# An antibody interface on S-adenosylmethionine decarboxylase proenzyme

The surface covered by this antibody Fv is a largely helical face of S-adenosylmethionine decarboxylase proenzyme, bordered by loops and short stretches of strand. Acidic side chains are plentiful, interspersed with basic and nonpolar ones. Every structure and outcome described here comes from computational prediction, and none from laboratory measurement.

Target sequence: MNALGKHLILELKDCDAILLDNLDFIRESMLHAASSTGATVIGDTFHKFSPQGVTGVVAIAESHLCIHTWPEYEYAAADIFTCGESFDPNDAADEIIERLKSKTPSKTELIRGILPHLTEIPTY

Starting Fv: VH: QVQLQQSAAELARPGASVKMSCKASGYDFTDYILHWVKQRPGQGLEWIGYIDPDMGDTEYNQNFKDKTTLTADKSSSTAYMQLNSLTSEDSAVYYCARYDFYYGKEYWGQGTLVTVSA VL: DIVLTQSPASLAVSLGQRATISCRASESLLLGRTNFLNWFQQTPGQPPKLLIYGNSRLQSGVPARFSGSGSGTDFSLNIHPMEEDDTAMYFCQQILKDRRTFGGGTKLEIK

Predicted starting complex, target first:
């Protein structure tokens, strides 16, 4: 079955709350996870919330990475969407898990863009 | 090597303004928040505020909100702090700082001494 | 703002003995299971140096004789054994709120 992309959904449980509330750390970690695992980073935007938490997006040539943190629950929700085969979202996910020190992570893979006519057009 | 180089000491009269600088090198200036901290001689540390150089977002200690303006110039990788309406209570060393909890390091400028005398 | 009250303001400790510096917060610094409190050391003429973050995490290059204890509103920095290089000012800092605050400081000296 041909599909346009993979969407990896991360539940990052039992993280380090200090790291989750650190804008600089979250931004650096997401950028490094994208760039060091083969993605071409196009841009990013990150914001710190009051009283706590960070949200952000990294745009890559292959699509994007997103994160939102809840330091008060030691939890972050992240996702990695990619349409390319040169970038394995599992590699980026594993780095994010390690950097945030998630002790109870889970991953769910969703296949996106399952369309009836994809077999008529070459995929790249 | 990450470095924060601060501008030279300032001598000012009451009621004047001063603007000091913190030049960053060794890292991408727009990727990290810079904090500013005041310390009067022989006394404790007082957090002034921070600036995120990427978007120019700032947050201030309530006691400094009307006293202080934080700005950043991306092209020179330099953050600025302006102090207005100086009094003798503004005589202090002022530090800029960047924190890095992941690598277990923090980076401080060397401090800028401000002396306010009549 | 969160007020941090350090005690004592000054402390003299013999070489090899234990120094204990207290920091009390005006409201709890505990978020989930983590205390958002840091400890700094400052020697004269130098900028502050981070010793401990999150009250339990020792910074790289900081000797194991430094440790943090306590939770919620009551925290202590322990130094054991006391050495000559430990003569300095010590500050606690809360990072729970964006409007960060420091304690008033404790001067530690060799007796």
């Amino acid at each position: 079955m041909n599909a346009l992309g993979k969407h990896l959904i991360l539940e990052l449980k039992d993280c380090d709350a200090i790291l989750l509330d650190n804008l600089d750390f979250i931004r650096e970690s997401m950028l490094h996870a994208a760039s060091s695992t083969g993605a071409t980073v196009i841009g990013d935007t990150f914001h710190k919330f009051s009283p706590q938490g960070v949200t952000g997006v990294v745009a890559i040539a292959e699509s994007h990475l997103c994160i939102h943190t809840w330091p008060e629950y030691e939890y972050a929700a992240a996702d990695i969407f990619t349409c390319g085969e040169s970038f394995d979202p599992n590699d980026a996910a594993d780095e994010i898990i390690e950097r945030l020190k998630s002790k109870t992570p889970s991953k769910t893979e969703l296949i996106r863009g399952i369309l009836p006519h994809l077999t008529e057009i070459p995929t790249y | 090597q990450v470095q924060l180089q601060q501008s030279a000491a300032e001598l000012a009269r009451p009621g004047a303004s001063v603007k000091m600088s913190c030049k960053a090198s060794g890292y991408d200036f727009t990727d990290y928040i810079l904090h500013w901290v005041k310390q009067r001689p022989g006394q404790g540390l007082e957090w002034i505020g921070y600036i995120d150089p990427d978007m120019g977002d700032t947050e201030y200690n309530q006691n400094f909100k009307d006293k202080t303006t934080l700005t950043a110039d991306k092209s020179s990788s330099t953050a600025y702090m302006q102090l207005n309406s100086l009094t003798s209570e503004d005589s202090a060393v002022y530090y800029c700082a960047r924190y890095d909890f992941y690598y277990g390091k923090e980076y401080w400028g060397q401090g800028t001494l401000v002396t306010v005398s009549a | 703002d969160i007020v941090l009250t350090q005690s004592p303001a000054s402390l003299a400790v013999s070489l090899g003995q234990r120094a204990t510096i207290s920091c009390r917060a005006s409201e709890s610094l505990l978020l989930g299971r983590t205390n958002f409190l840091n400890w700094f050391q400052q020697t004269p003429g130098q900028p502050p140096k981070l010793l401990i973050y999150g009250n339990s995490r020792l910074q790289s290059g900081v000797p194991a004789r430094f440790s943090g204890s306590g939770s919620g509103t009551d925290f202590s920095l322990n130094i054991h054994p006391m050495e000559e290089d430990d003569t300095a000012m010590y500050f606690c800092q809360q990072i729970l709120k964006d409007r960060r605050t420091f304690g008033g400081g404790t001067k530690l000296e060799i007796k």

Binder residues are marked HC (heavy chain) or LC (light chain), and unmarked residues belong to the target. Numbering runs sequentially along each chain. Each trial mutates the best design so far, initially the starting Fv.

## The CDR-L1 edge and the CDR-H2 loop

Trial 1 makes LC Arg33→Ala in CDR-L1. The arginine lies against Glu74 and forms salt bridges with it and Asp14. Our model suggests that the mutation hinders recognition of the target, and it is dropped. The variant has no reliable predicted placement. Alanine lacks both the charge and the reach of arginine, so it probably leaves this acidic patch without a partner.

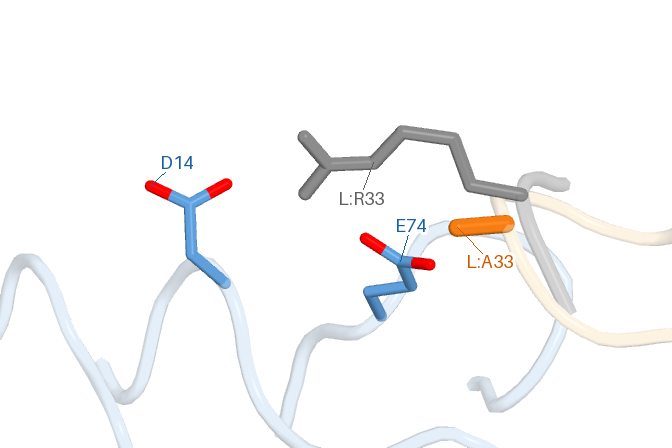
LC Arg33→Ala near Asp14 and Glu74, with the old side chain in gray, the new one in orange and target residues in blue. Dashes in these pictures mark polar contacts in a single prediction; some don't hold up in repeat predictions, and the text doesn't count them.

Trial 2 combines HC Tyr103→Asn in CDR-H3 with LC Gly32→Phe in CDR-L1. The tyrosine grazes Glu28 and Arg99, and the glycine grazes Glu72. The variant's affinity is estimated to be lower than that of the best design so far, and neither mutation is kept. Its position on the target is uncertain. Removing one ring or crowding in another could be responsible, but such light original contacts settle nothing.

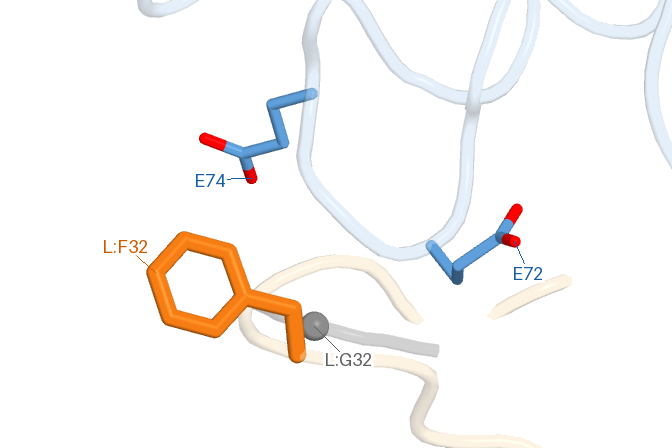
LC Gly32→Phe beside Glu72 and Glu74.

Trial 3 makes HC Asp54→Gly in CDR-H2, removing a carboxylate close to the similarly charged Asp44. With this mutation, the Fv is predicted to bind worse, so aspartate stays. No dependable complex emerges, and relief of repulsion alone would have suggested the opposite outcome. Perhaps a side chain is useful here, or glycine makes the loop too flexible.

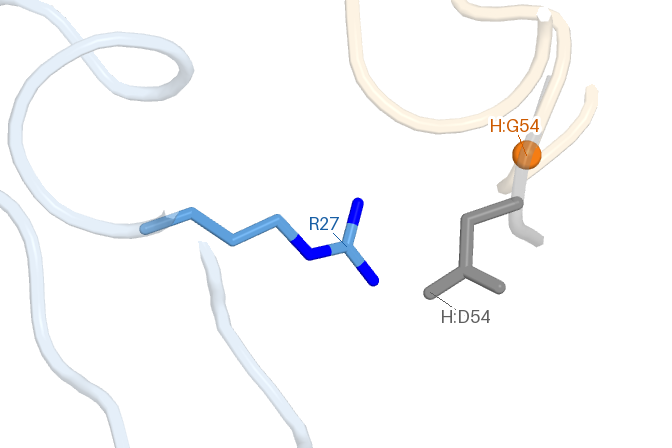
HC Asp54→Gly near Arg27.

Trial 4 tries HC Asp52→Phe in the same loop, replacing a salt-bridge partner of Arg27. Binding drops, according to the model, and the mutation is discarded. The variant cannot be placed with confidence. A plausible reason is that phenylalanine adds bulk while offering the arginine no countercharge.

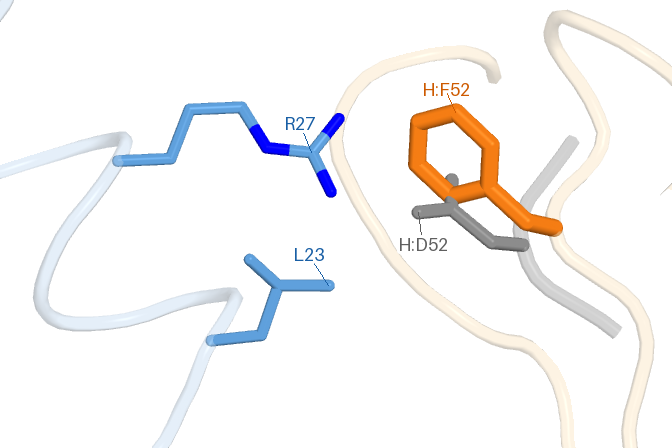
HC Asp52→Phe near Leu23 and Arg27, with the variant overlaid on the earlier design's pose.

Trial 5 makes HC Met55→Glu, at a CDR-H2 position with no consistent target contact. We would expect this variant to bind more strongly, and it becomes the best design so far. The glutamate only brushes Thr45 and His47, while HC Tyr102 gains contact with Leu19. A polar residue may suit this edge better than methionine, although the local contacts explain little.

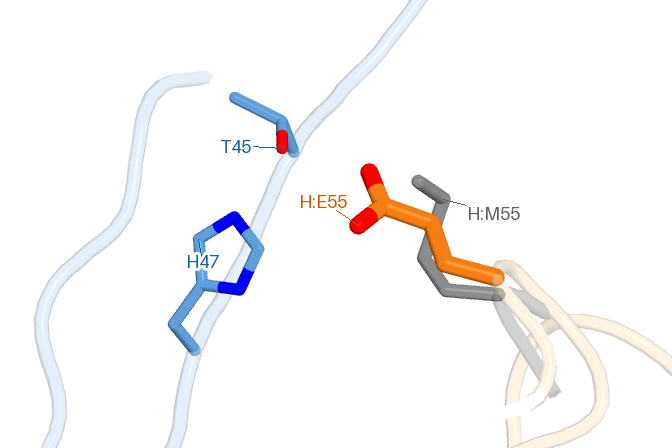
HC Met55→Glu beside Thr45 and His47.

Trial 6 pairs HC Asp52→Ser with HC Tyr103→Gly. The aspartate bridges to Arg27, and the tyrosine now donates or accepts a hydrogen bond at Arg99. The variant is predicted to be a much weaker binder and is set aside. No convincing binding geometry is found. Both mutations remove partners for target arginines, which may explain the decline, but their shares cannot be separated.

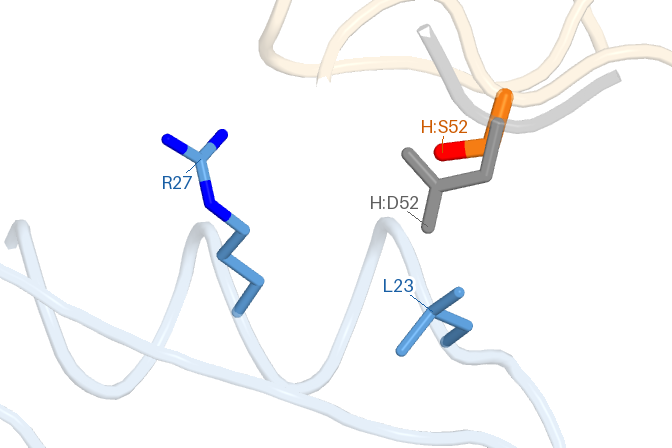
HC Asp52→Ser near Leu23 and Arg27.

## CDR-H1 and the light-chain surface

Trial 7 introduces HC Asp31→Leu and HC Tyr32→Lys in CDR-H1. The aspartate sits near Asp44 and makes a backbone hydrogen bond with Arg27. The tyrosine rests on Asp24 and Glu28, hydrogen bonding to the latter. Our model suggests that the pair enhances recognition, and both are carried forward. Leucine preserves the backbone bond, lysine stays against Asp24 while forming a salt bridge with Glu28, and HC Asp54 now pairs with Arg27. The likely benefit is a better match of charges, since the loop loses an acid and gains a base opposite an acidic surface.

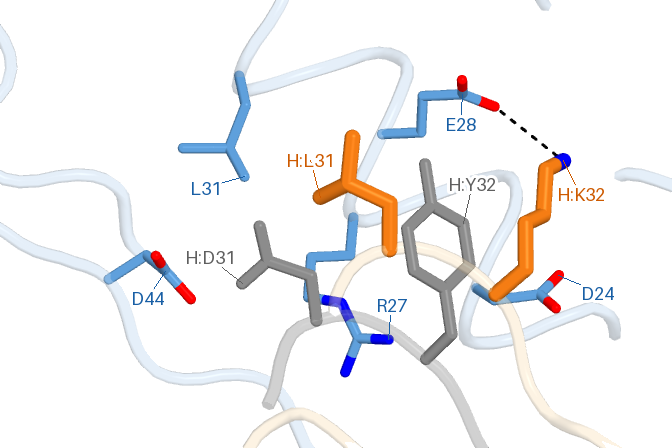
HC Tyr32→Lys and HC Asp31→Leu among target residues Asp24, Arg27, Glu28, Leu31 and Asp44.

Trial 8 combines LC Arg33→Ala with LC Asp98→Gly in CDR-L3. The arginine pairs with Asp14 and Glu74, and the aspartate with Lys48. Affinity is estimated to be far below that of the best design so far, so both original residues remain. The model cannot settle on a complex. Loss of complementary charges is the probable cause, although only the arginine mutation has been tested alone.

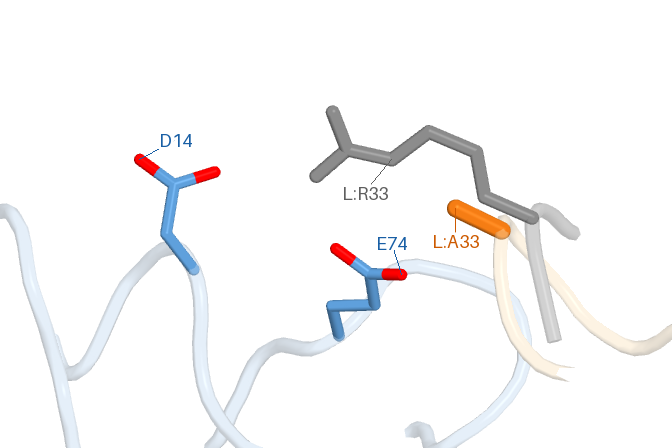
LC Arg33→Ala near Asp14 and Glu74, with the variant superimposed on the earlier design's pose.

Trial 9 makes LC Tyr53→Ser in the framework and LC Arg57→Met in CDR-L2. The tyrosine covers Ile18 and hydrogen bonds to Asp16. The arginine lies near the positive Lys101, and in the starting design it paired with Asp16. With these mutations, the Fv is predicted to bind much worse, and neither is retained. The variant's orientation is unresolved. Uncovering Ile18 and withdrawing partners from Asp16 may outweigh any relief of repulsion.

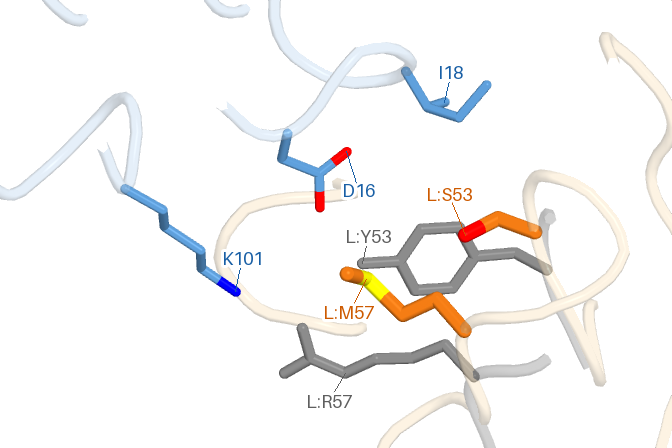
LC Tyr53→Ser and LC Arg57→Met near Asp16, Ile18 and Lys101.

Trial 10 tries HC Ile33→Phe in CDR-H1 with LC Leu96→Arg in CDR-L3. The isoleucine contacts Leu23 and Asp24, with a backbone hydrogen bond to Asp24, while the leucine only skims Pro51. Modelled binding rises, and this becomes the best design so far. Phenylalanine preserves the isoleucine's contacts, and arginine hydrogen bonds to Gln52 and the backbone of Pro51. Elsewhere, HC Leu31 trades its bond with Arg27 for contact with Glu28, HC Asp52 loses its salt bridge, and HC Asp54 is no longer close to Asp44. The new polar contacts and larger ring may compensate for the lost bonds, but neither mutation can be credited alone.

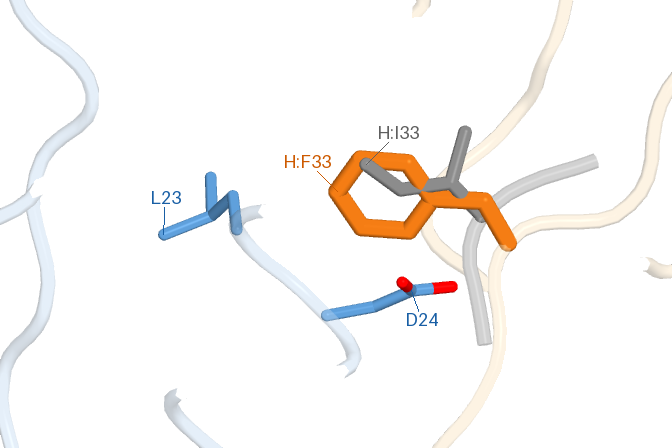
HC Ile33→Phe against Leu23 and Asp24.

## CDR-L1 and its partner loops

Trial 11 combines LC Gly32→Arg with LC Arg96→Asn. The glycine lightly contacts Glu72, and the arginine at position 96 bonds to Pro51 and Gln52. We would expect weaker binding from this variant, which is not kept. The new arginine lies along Glu72 and hydrogen bonds to the backbone of Tyr73, while HC Lys32 gains packing against Glu28 and LC Lys97 against Pro51. Asparagine, however, merely grazes Asp21. It is probably too short to replace the lost bonds, though bulk at LC position 32 could also carry a cost.

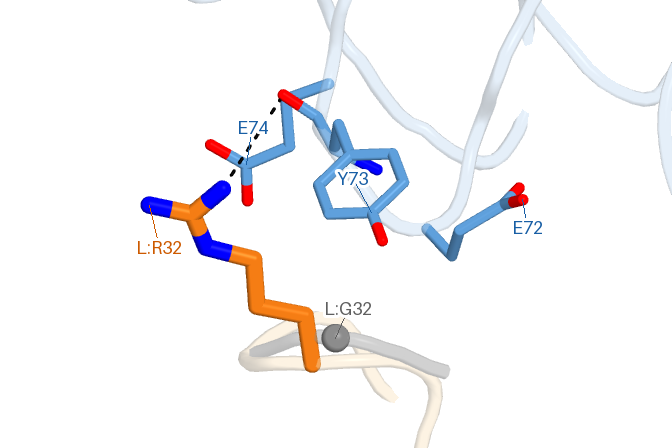
LC Gly32→Arg beside Glu72, Tyr73 and Glu74.

Trial 12 makes HC Asp54→Lys and LC Thr34→Ser. The aspartate currently pairs with Arg27, and the CDR-L1 threonine rests on Ala17 and Ile18. The variant is predicted to be a stronger binder and becomes the best design so far. Lysine runs along Arg27 and forms a salt bridge with Asp44, whereas serine makes only faint contacts with Asp16, Ala17, Ile18 and Glu74. HC Asp52 regains Arg27 and HC Phe101 meets Leu19, although HC Glu55 now lies near the like charge of Asp44. The charge reversal is a plausible, unisolated explanation: unlike glycine in trial 3, lysine replaces the aspartate's interactions with new ones.

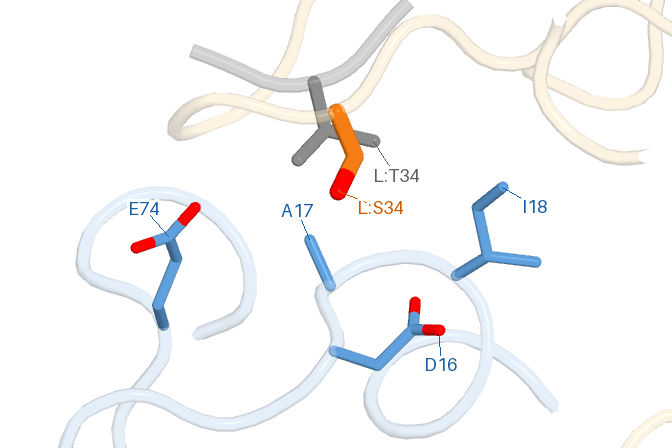
LC Thr34→Ser near Asp16, Ala17, Ile18 and Glu74.

Trial 13 introduces LC Leu31→Phe in CDR-L1 and LC Ile95→Met in CDR-L3. The leucine nestles against Gln52, Pro71 and Glu72, and the isoleucine against Ile18. Our model suggests that the pair greatly hinders recognition, and it is discarded. Both replacements touch the same residues as before, and LC Arg57 regains Asp16, but LC Arg96 loses its hydrogen bonds to Pro51 and Gln52. The altered shapes may disturb that neighboring arginine, so preserving local contacts need not preserve the fit.

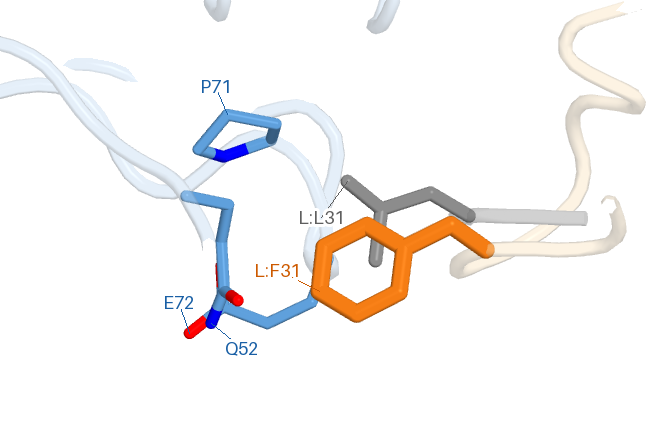
LC Leu31→Phe against Gln52, Pro71 and Glu72.

Trial 14 pairs HC Tyr99→Glu in CDR-H3 with LC Ser56→Thr in CDR-L2. Neither original residue touches the target consistently. Affinity is estimated to be close to that of the best design so far, which stays unchanged. Glutamate brushes Asn22, and threonine makes no lasting contact. HC Tyr102 gains Leu19 and Lys101 but gives up packing against Glu98, while HC Phe101 leaves Leu19. These exchanges appear to balance.

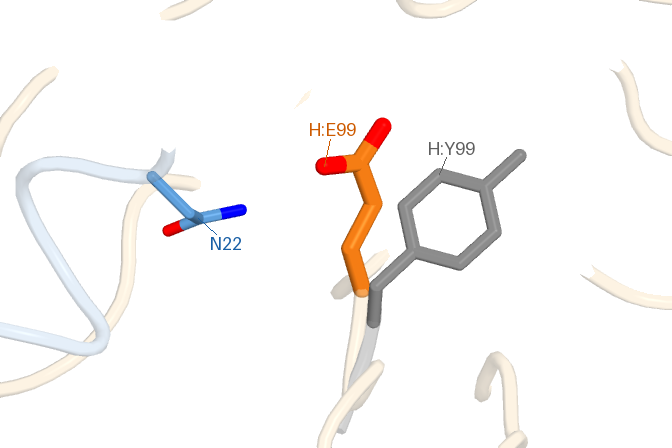
HC Tyr99→Glu near Asn22.

Trial 15 combines HC Tyr99→Glu with LC Gly32→Ala. The tyrosine has no persistent contact, and the glycine skims Pro71, Glu72 and Glu74. With these mutations, the Fv is predicted to bind about equally well, and neither is adopted. Glutamate again brushes Asn22, and alanine settles against Glu72 and Glu74. HC Tyr102 gains Lys101 and LC Ser34 packs against Ile18, but HC Phe101 loses Leu19 and LC Arg33 loses its packing and backbone bond with Glu74. The added methyl group seems tolerated, with contacts redistributed for no net gain.

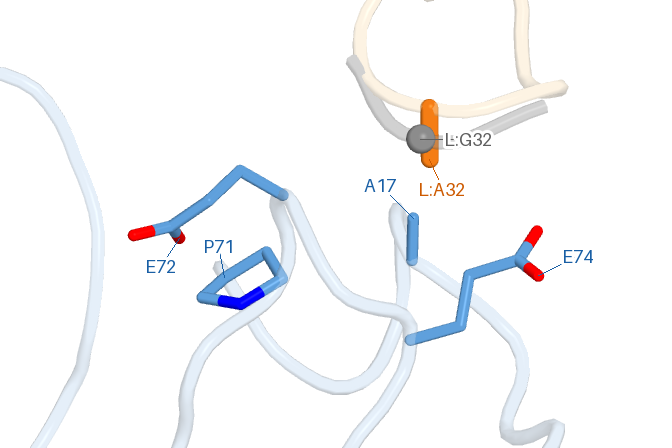
LC Gly32→Ala near Ala17, Pro71, Glu72 and Glu74.

## The complete interface

The best design overall comes from trial 12. It carries HC Asp31→Leu, HC Tyr32→Lys, HC Ile33→Phe, HC Asp54→Lys, HC Met55→Glu, LC Thr34→Ser and LC Leu96→Arg. Its interface is modelled with confidence, and it is predicted to bind far better than the starting Fv.

Final Fv: VH: QVQLQQSAAELARPGASVKMSCKASGYDFTLKFLHWVKQRPGQGLEWIGYIDPKEGDTEYNQNFKDKTTLTADKSSSTAYMQLNSLTSEDSAVYYCARYDFYYGKEYWGQGTLVTVSA VL: DIVLTQSPASLAVSLGQRATISCRASESLLLGRSNFLNWFQQTPGQPPKLLIYGNSRLQSGVPARFSGSGSGTDFSLNIHPMEEDDTAMYFCQQIRKDRRTFGGGTKLEIK

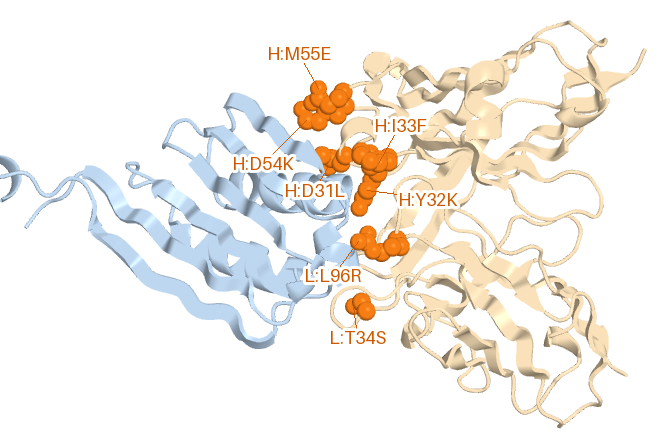
The whole final complex, with the target in pale blue, the binder in pale orange and side chains that differ from the start as orange spheres.

The predictions favor long, basic side chains opposite the target's acids: LC Arg33 at Asp14 and Glu74, HC Lys32 at Glu28, and HC Lys54 at Asp44. LC Arg96 pairs with Asp21 while hydrogen bonding to Pro51 and Gln52. Acidic side chains suit the target's basic residues, with HC Asp52 facing Arg27 and LC Asp98 facing Lys48.

Among these charges, the favored design keeps fitted nonpolar contacts. LC Phe36, LC Tyr53 and LC Ile95 surround Ile18, and LC Leu31 rests by Pro71. HC Phe33 covers Leu23, HC Phe101 meets Leu19, and HC Tyr102 lies against Phe25, Glu98 and Arg99.

The predictions disfavor stripping away charge partners or putting glycine at HC position 54. More tentatively, because these mutations came in pairs, they argue against shrinking HC Tyr103, LC Tyr53 or LC Arg96, reshaping LC Leu31 and LC Ile95 together, or placing a bulky residue at LC position 32.